Mutations at the interface of a nanobody designed against a Minwuia F420-dependent oxidoreductase

The starting design was a nanobody (VHH) modelled against a mostly helical surface of a TIGR03668 family PPOX class F420-dependent oxidoreductase from Minwuia. All structures and binding outcomes were computational predictions, and none was measured.

Target sequence: MISKEEREFVLRRPLGHLGTADAGAAPHVMPVCFALEAAEIFIPIDEKPKGGDIRRLKRLRNIADNPRVCLMVDRYDPDWSGLGWVMLRGAAAIWERAADRAGAIELLRARYVQYQSMDLETRPLIVIRVDNVSSWGDLSR

Starting nanobody: EVQLVESGGGLVQAGESLRLSCAASGSISDFVAVGWYRQPPGKQREGVAAIVNDVIINYAESVKGRFAISKANAKNTVYLQMNSLRPEDTAVYYCKVIRRGTAYWGQGTQVTVSS

Backbone model:
Amino acid sequence: MISKEEREFVLRRPLGHLGTADAGAAPHVMPVCFALEAAEIFIPIDEKPKGGDIRRLKRLRNIADNPRVCLMVDRYDPDWSGLGWVMLRGAAAIWERAADRAGAIELLRARYVQYQSMDLETRPLIVIRVDNVSSWGDLSR
Amino acid sequence: EVQLVESGGGLVQAGESLRLSCAASGSISDFVAVGWYRQPPGKQREGVAAIVNDVIINYAESVKGRFAISKANAKNTVYLQMNSLRPEDTAVYYCKVIRRGTAYWGQGTQVTVSS
Repeated sequence: MISKEEREFVLRRPLGHLGTADAGAAPHVMPVCFALEAAEIFIPIDEKPKGGDIRRLKRLRNIADNPRVCLMVDRYDPDWSGLGWVMLRGAAAIWERAADRAGAIELLRARYVQYQSMDLETRPLIVIRVDNVSSWGDLSR
Repeated sequence: EVQLVESGGGLVQAGESLRLSCAASGSISDFVAVGWYRQPPGKQREGVAAIVNDVIINYAESVKGRFAISKANAKNTVYLQMNSLRPEDTAVYYCKVIRRGTAYWGQGTQVTVSS
């Protein structure tokens, strides 16, 4: 489970790095905005894909082939006693039904004001059910 | 199942302050997000302030430095302190909470700021 200290460290940071891989274990990492409730992470699709086909996004294709994912949140500090990170691992699903996504979209808009003017309702949502957490360093800030 | 009642609105002059309250029927510690929205005359409802996961506090750019959101868990109440009010702050103000994937709204309280 995510400890209180790990949860707060993650929540203080508006950006995480989502790791996915295809069936052949080819990795893909990209920065994402996210919301967190209990043990679930909600990651929106907030970019327009080239060619207009959202299914061509690598992270969505990877999750369809391999649901094991990782979200890394970290802090770099030139004083290395201030380094820290939290790694959240779990199984990802792609939610496409509007009723399933409605509450997560509301939470994302509460967290990121920029999403209040974006059309998230017509796009799938990545949901990670966290089943493993590891961390290191100074998580107090 | 969650009922929200806003209070504290009214008519004030520009530069004055108001404090809005939102009383919730249930423990507000169970809400993953609490916040305030407003609907100016003839415009769409817009977000004003939110507390998310008890850690993140967001404000609309137009109210930063003038408005402050807070909550008192023991009183099941969310507050919005509105200082240095301007005519463009005139709107119906709504309390909103999110619990277990569901958003709940209050019925709103009118704030009118005269120049």

Residues are numbered sequentially along each chain, not by an antibody scheme. In CDR2 of the binder, V52 lay against target A110 and R111, while N53, V55 and I56 gathered around target L11. Binder N53 and N58 also formed hydrogen bonds to the target backbone. In CDR3, K96 and I98 met target E106, and the backbone of R100 bonded to target E37. V32 of CDR1 rested on target E37 and L107, and the backbone of framework G47 bonded to target Q116. Each mutant was made from, and compared with, the best design so far, called the reference.

1. N53Y lowered predicted affinity sharply. The asparagine had rested against target L11 and hydrogen-bonded to the backbone of target L36, whereas the tyrosine mutant could not be placed reliably. A large ring probably did not fit where a short amide had approached the target's main chain.

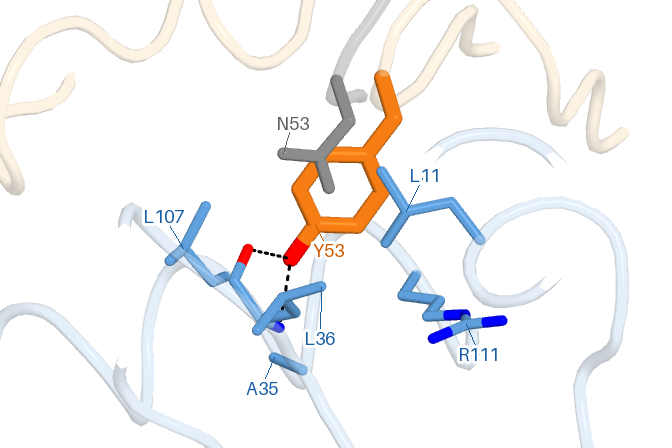
N53Y with target L11, A35, L36, L107 and R111, showing the old side chain in gray, the new one in orange and target residues in blue. Only one of the repeated predictions is pictured each time, with dashes for its possible hydrogen bonds; the description keeps to bonds found in a majority of the models.

2. With V52Y, predicted affinity fell steeply. Valine had sat against the target helix at A110 and R111, and no dependable binding mode emerged for tyrosine. Alanine lets a partner come close to a helix, which may have left little room for a bulky side chain.

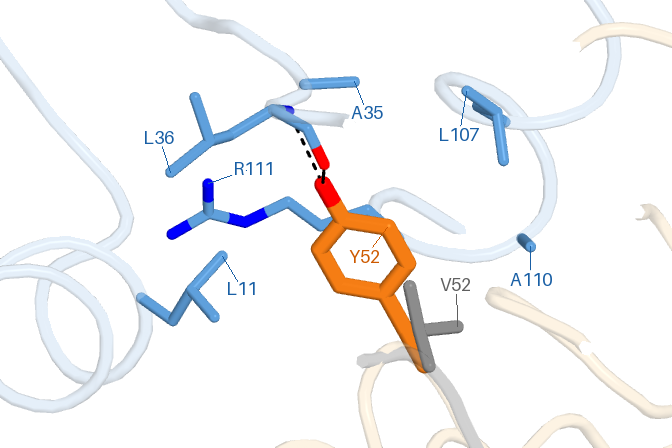
V52Y among target L11, A35, L36, L107, A110 and R111.

3. S29A, in CDR1, left predicted affinity about the same and was not kept. Neither serine nor alanine made a persistent contact with the target, so the hydroxyl appeared to contribute little.

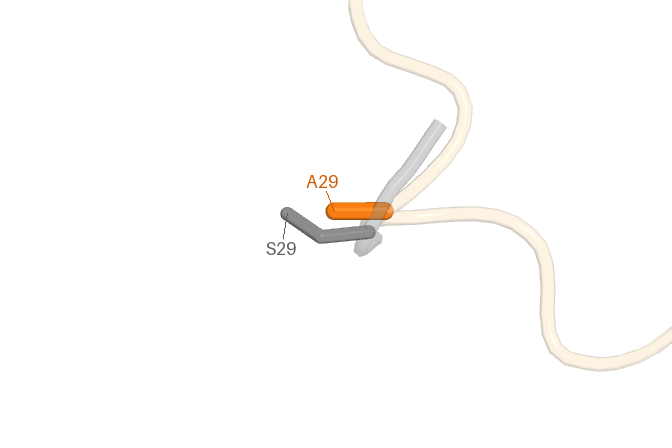
S29A, with no target residue near enough to be drawn.

4. I56Y caused a large fall in predicted affinity. Isoleucine had lain against target L11 and R111, where a branched hydrocarbon could suit both the leucine and the aliphatic stem of the arginine. The mutant had no trustworthy pose, possibly because the ring was too large for this space.

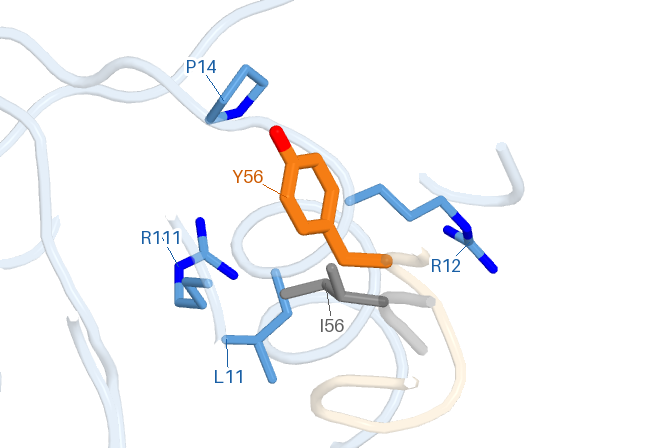
I56Y beside target L11, R12, P14 and R111.

5. Predicted affinity also dropped far with I56T. Threonine kept the branching of isoleucine but was shorter and more polar, and the complex could not be modelled with confidence. Reduced nonpolar contact with target L11 and R111 was a plausible cause.

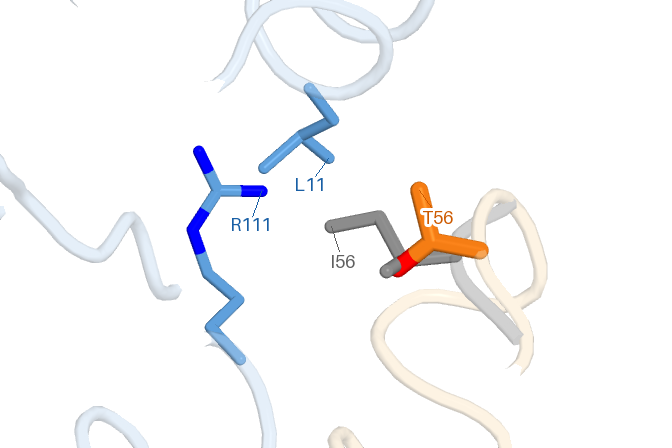
I56T with target L11 and R111.

6. R100Y, in CDR3, greatly reduced predicted affinity. Arginine had bonded to target E37 through its backbone, and the mutant's placement was uncertain. Tyrosine could in principle have made the same bond, so that contact alone did not explain the fall.

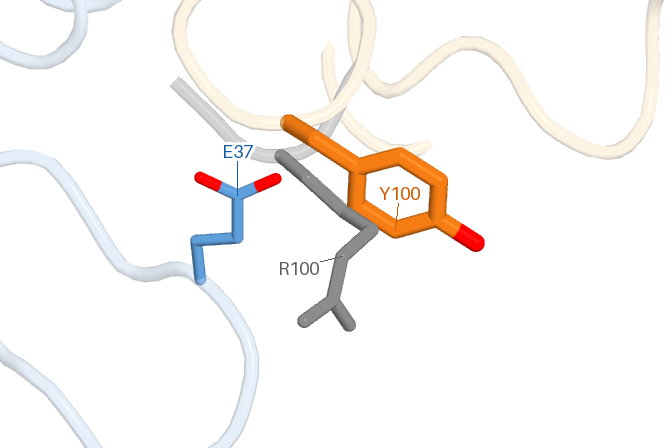
R100Y next to target E37.

7. I56N and G101R together left predicted affinity essentially level, and neither was carried forward. Binder G101 had only grazed target E37 and G103, whereas R101 formed salt bridges with E37 and E40 and lay against F42 and G103. Binder N56 merely brushed target L11, R12 and R111. Elsewhere, binder N58 gained contact with target V113, but V32 lost its contact with target E37 and N53 its bond to target L36. The arginine may have offset the looser fit of CDR2, although neither mutation was tested alone.

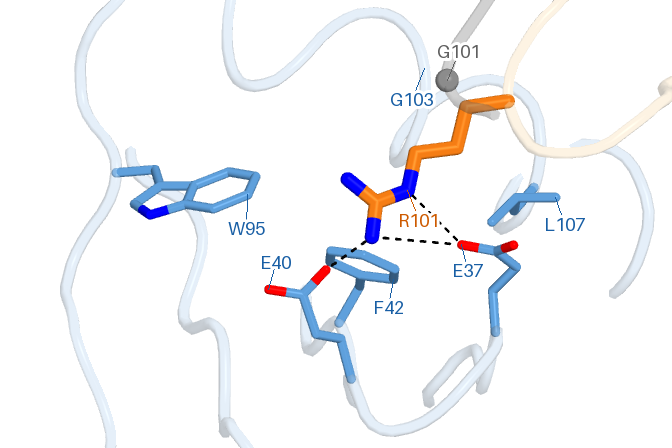
G101R with target E37, E40, F42, W95, G103 and L107.

8. G101T lowered predicted affinity. Threonine made firmer contact with target G103 than glycine had, but the hydrogen bond from binder N53 to the backbone of target L36 disappeared. A local gain in CDR3 may thus have shifted the binder at a greater cost to CDR2.

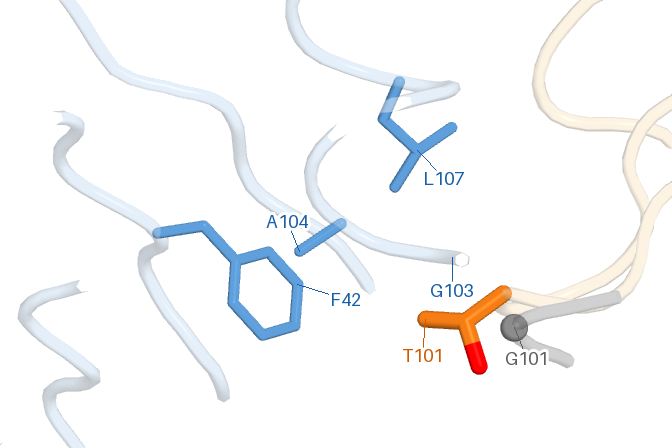
G101T near target F42, G103, A104 and L107.

9. T102K made no appreciable difference to predicted affinity, and the reference stood. Threonine had no lasting contact with the target, and lysine only skimmed target G103. The added positive charge found no acidic partner.

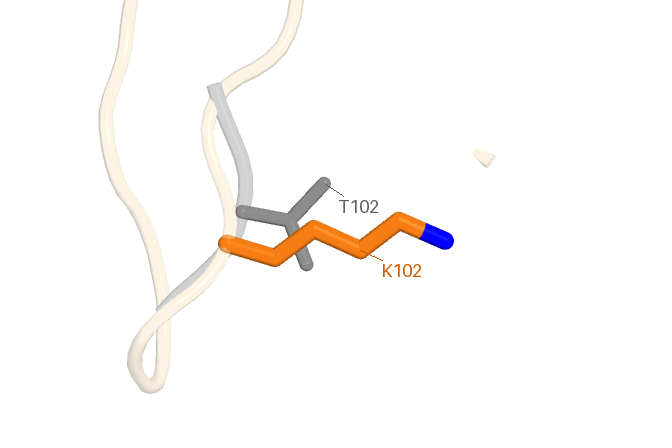
T102K, with no target residue within drawing range.

10. Predicted affinity fell with N58R. Asparagine had hydrogen-bonded to the backbone of target A110 and R111, and the arginine mutant lacked a well-defined pose. Such bonds depend closely on distance and direction, which the much longer side chain probably could not reproduce.

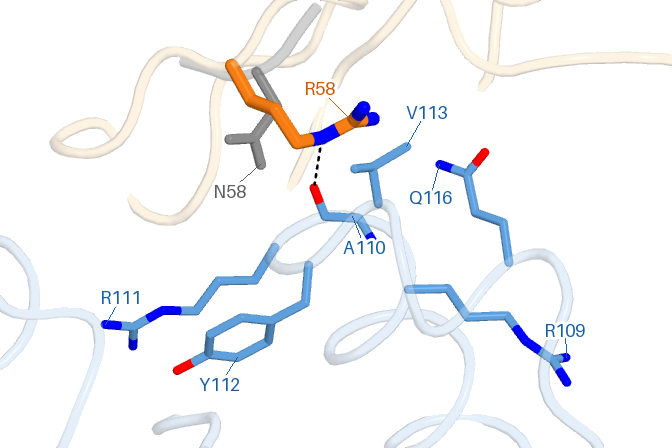
N58R with target R109, A110, R111, Y112, V113 and Q116.

11. I98V brought a steep drop in predicted affinity. Isoleucine had pressed against target E106, and the valine mutant could not be positioned with any certainty. The two side chains differ by a single carbon, suggesting that the full reach of isoleucine mattered at this helix.

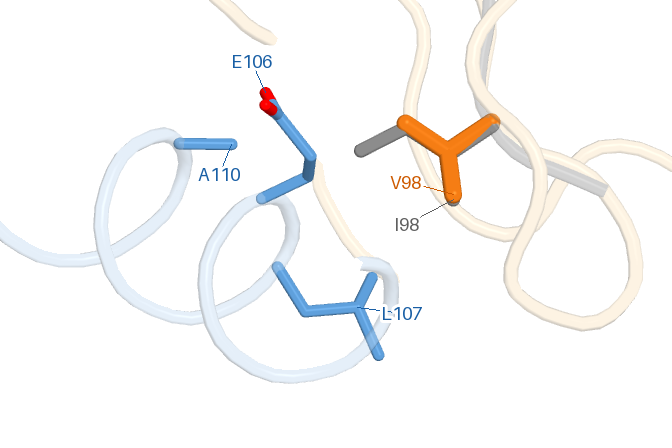
I98V beside target E106, L107 and A110.

12. For R100K, predicted affinity was about unchanged, and the mutation was not retained. The backbone hydrogen bond to target E37 gave way to a glancing contact. That bond therefore seemed dispensable, at least with a flexible, positive side chain still near the glutamate.

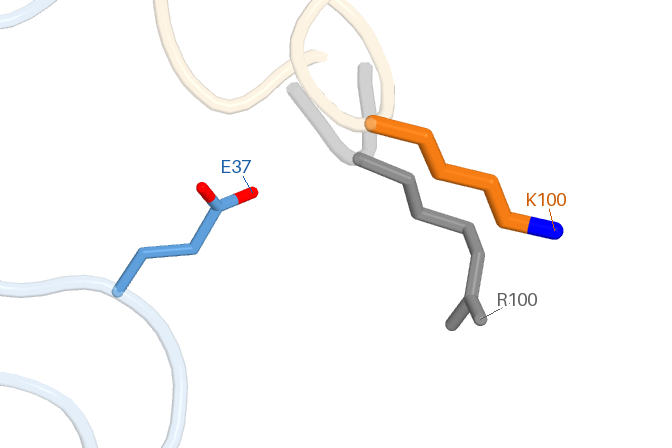
R100K alongside target E37.

13. I56S sent predicted affinity far down. Serine offered little to replace the contact of isoleucine with target L11 and R111, and no reliable complex was obtained. Together with the tyrosine and threonine results, this suggested a preference for a medium-sized aliphatic residue; asparagine had been tolerated, but was tried only alongside G101R.

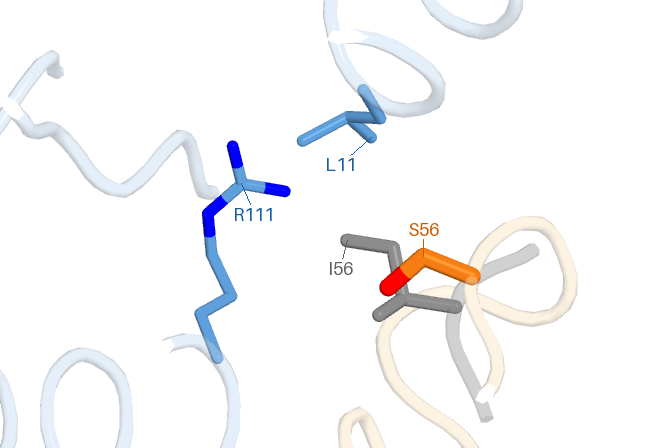
I56S near target L11 and R111.

14. K96R raised predicted affinity, and this mutant replaced the starting design as the reference. Arginine preserved the salt bridge with target E106, and a new hydrogen bond joined the backbones of binder G101 and target G103. The longer side chain and its broad guanidinium group may have engaged the glutamate while letting CDR3 settle more favorably.

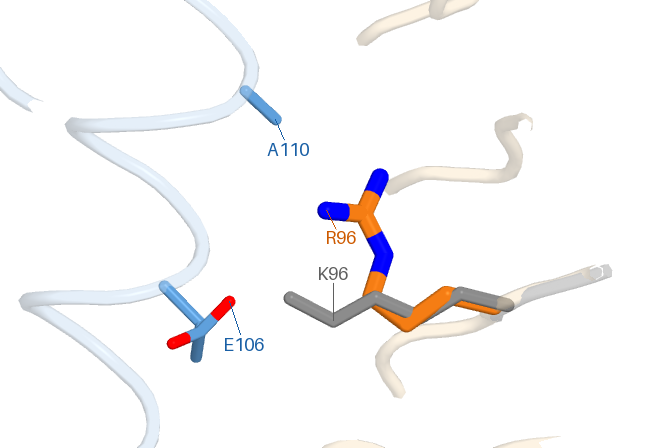
K96R with target E106 and A110.

15. With A103V, predicted affinity rose greatly, and the design carrying K96R and A103V became the reference. Valine lay against target E106, as alanine had, and binder R96 and framework Y37 now also packed against that glutamate. The backbone bond between binder G101 and target G103 was lost. The extra methyl groups probably helped close a snug cluster around E106 that outweighed this loss.

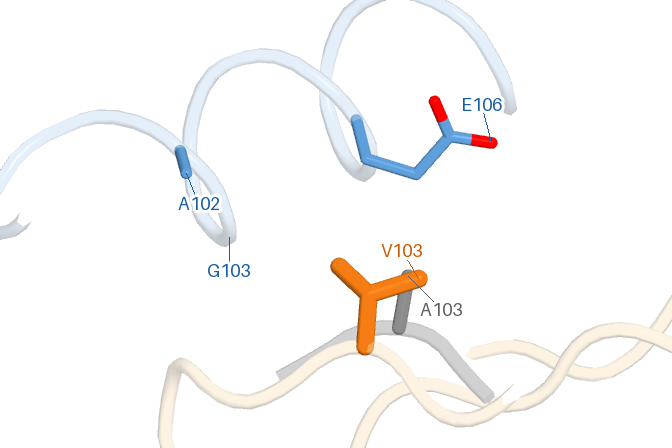
Binder mutation A103V beside target A102, G103 and E106.

16. V52M cut predicted affinity severely. In place of the valine contacts with target A110 and R111, there was no convincing arrangement of the complex. Methionine is nonpolar and flexible yet fared as tyrosine had, which pointed to size as the likely constraint.

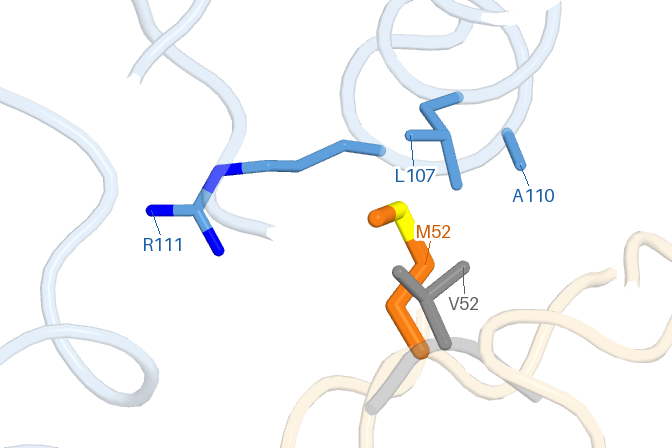
V52M with target L107, A110 and R111.

17. The pair V55I and R100G increased predicted affinity, and both mutations entered the reference. In the preceding reference, binder V55 had contacted target L11, whereas I55 reached E8 as well, about one helical turn away. Binder G100 kept the backbone hydrogen bond to target E37, showing that this bond needed no side chain. The rise could have come from wider contact with the helix, from greater freedom in CDR3 or from both, since the mutations were not separated.

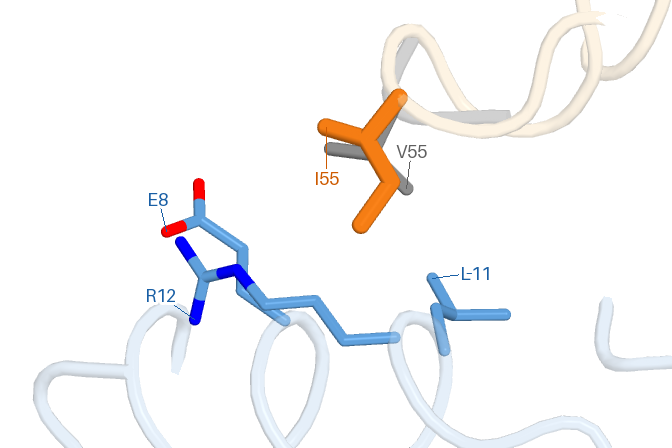
V55I next to target E8, L11 and R12.

18. Combining V32I with V103T produced a large fall in predicted affinity, leaving the reference as it was. Binder I32 contacted target E37 and L107 just as valine had, but T103 scarcely reached target E106. Binder Y37 lost both its hydrogen bond and its packing with E106, and R96 also lost its packing there. Exchanging a methyl for a hydroxyl at binder position 103 plausibly loosened this cluster, although a contribution from V32I could not be excluded.

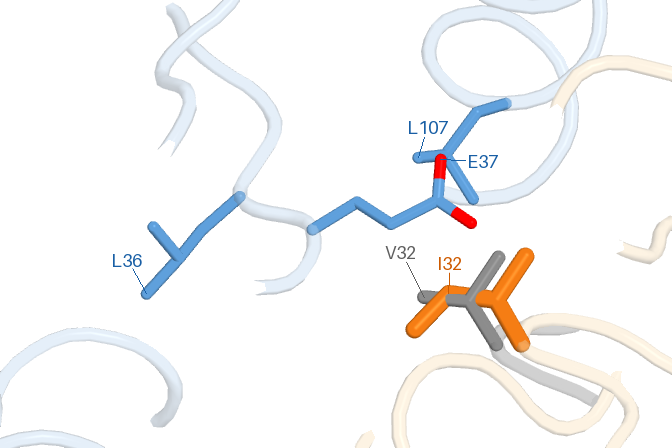
V32I with target L36, E37 and L107.

The best design overall was mutant 17, which carried V55I, K96R, R100G and A103V. Its predicted affinity was far above that of the starting design, and its interface was modelled with confidence.

Final nanobody: EVQLVESGGGLVQAGESLRLSCAASGSISDFVAVGWYRQPPGKQREGVAAIVNDIIINYAESVKGRFAISKANAKNTVYLQMNSLRPEDTAVYYCRVIRGGTVYWGQGTQVTVSS

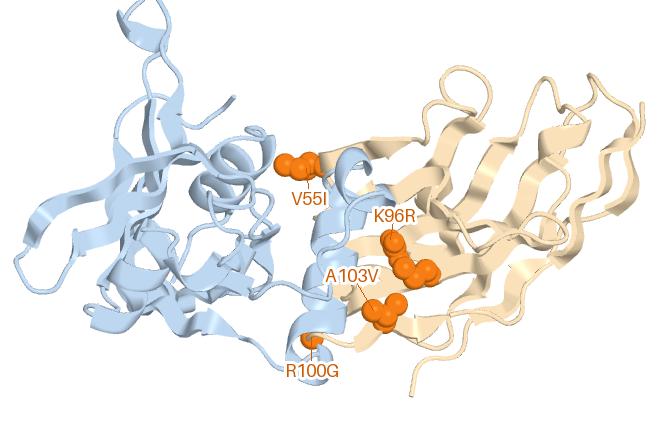
The whole final complex, with the target in pale blue, the binder in pale orange and the side chains that differ from the start as orange spheres.

Taken together, the predictions favored a binder that surrounded target E106 with both charge and close packing. This meant arginine at binder position 96 for the salt bridge, valine at 103, isoleucine at 98 against target E106 and L107, and framework Y37 supplying a hydrogen bond and further contact. Shortening residue 98 was strongly disfavored, as was a polar residue at 103 when tried with V32I.

In CDR2, the predictions favored a compact valine at 52 against target A110 and R111, isoleucine at 56 against target L11 and R111, and asparagines at 53 and 58 to bond with the target backbone. The changes to avoid were larger side chains at 52, 53 or 58, and an aromatic or small polar residue introduced alone at 56. Isoleucine at 55 and glycine at 100 were favored as a pair, whereas tyrosine at 100 and threonine at 101 were disfavored. Binder positions 29 and 102 accepted the mutations tried but offered no predicted gain.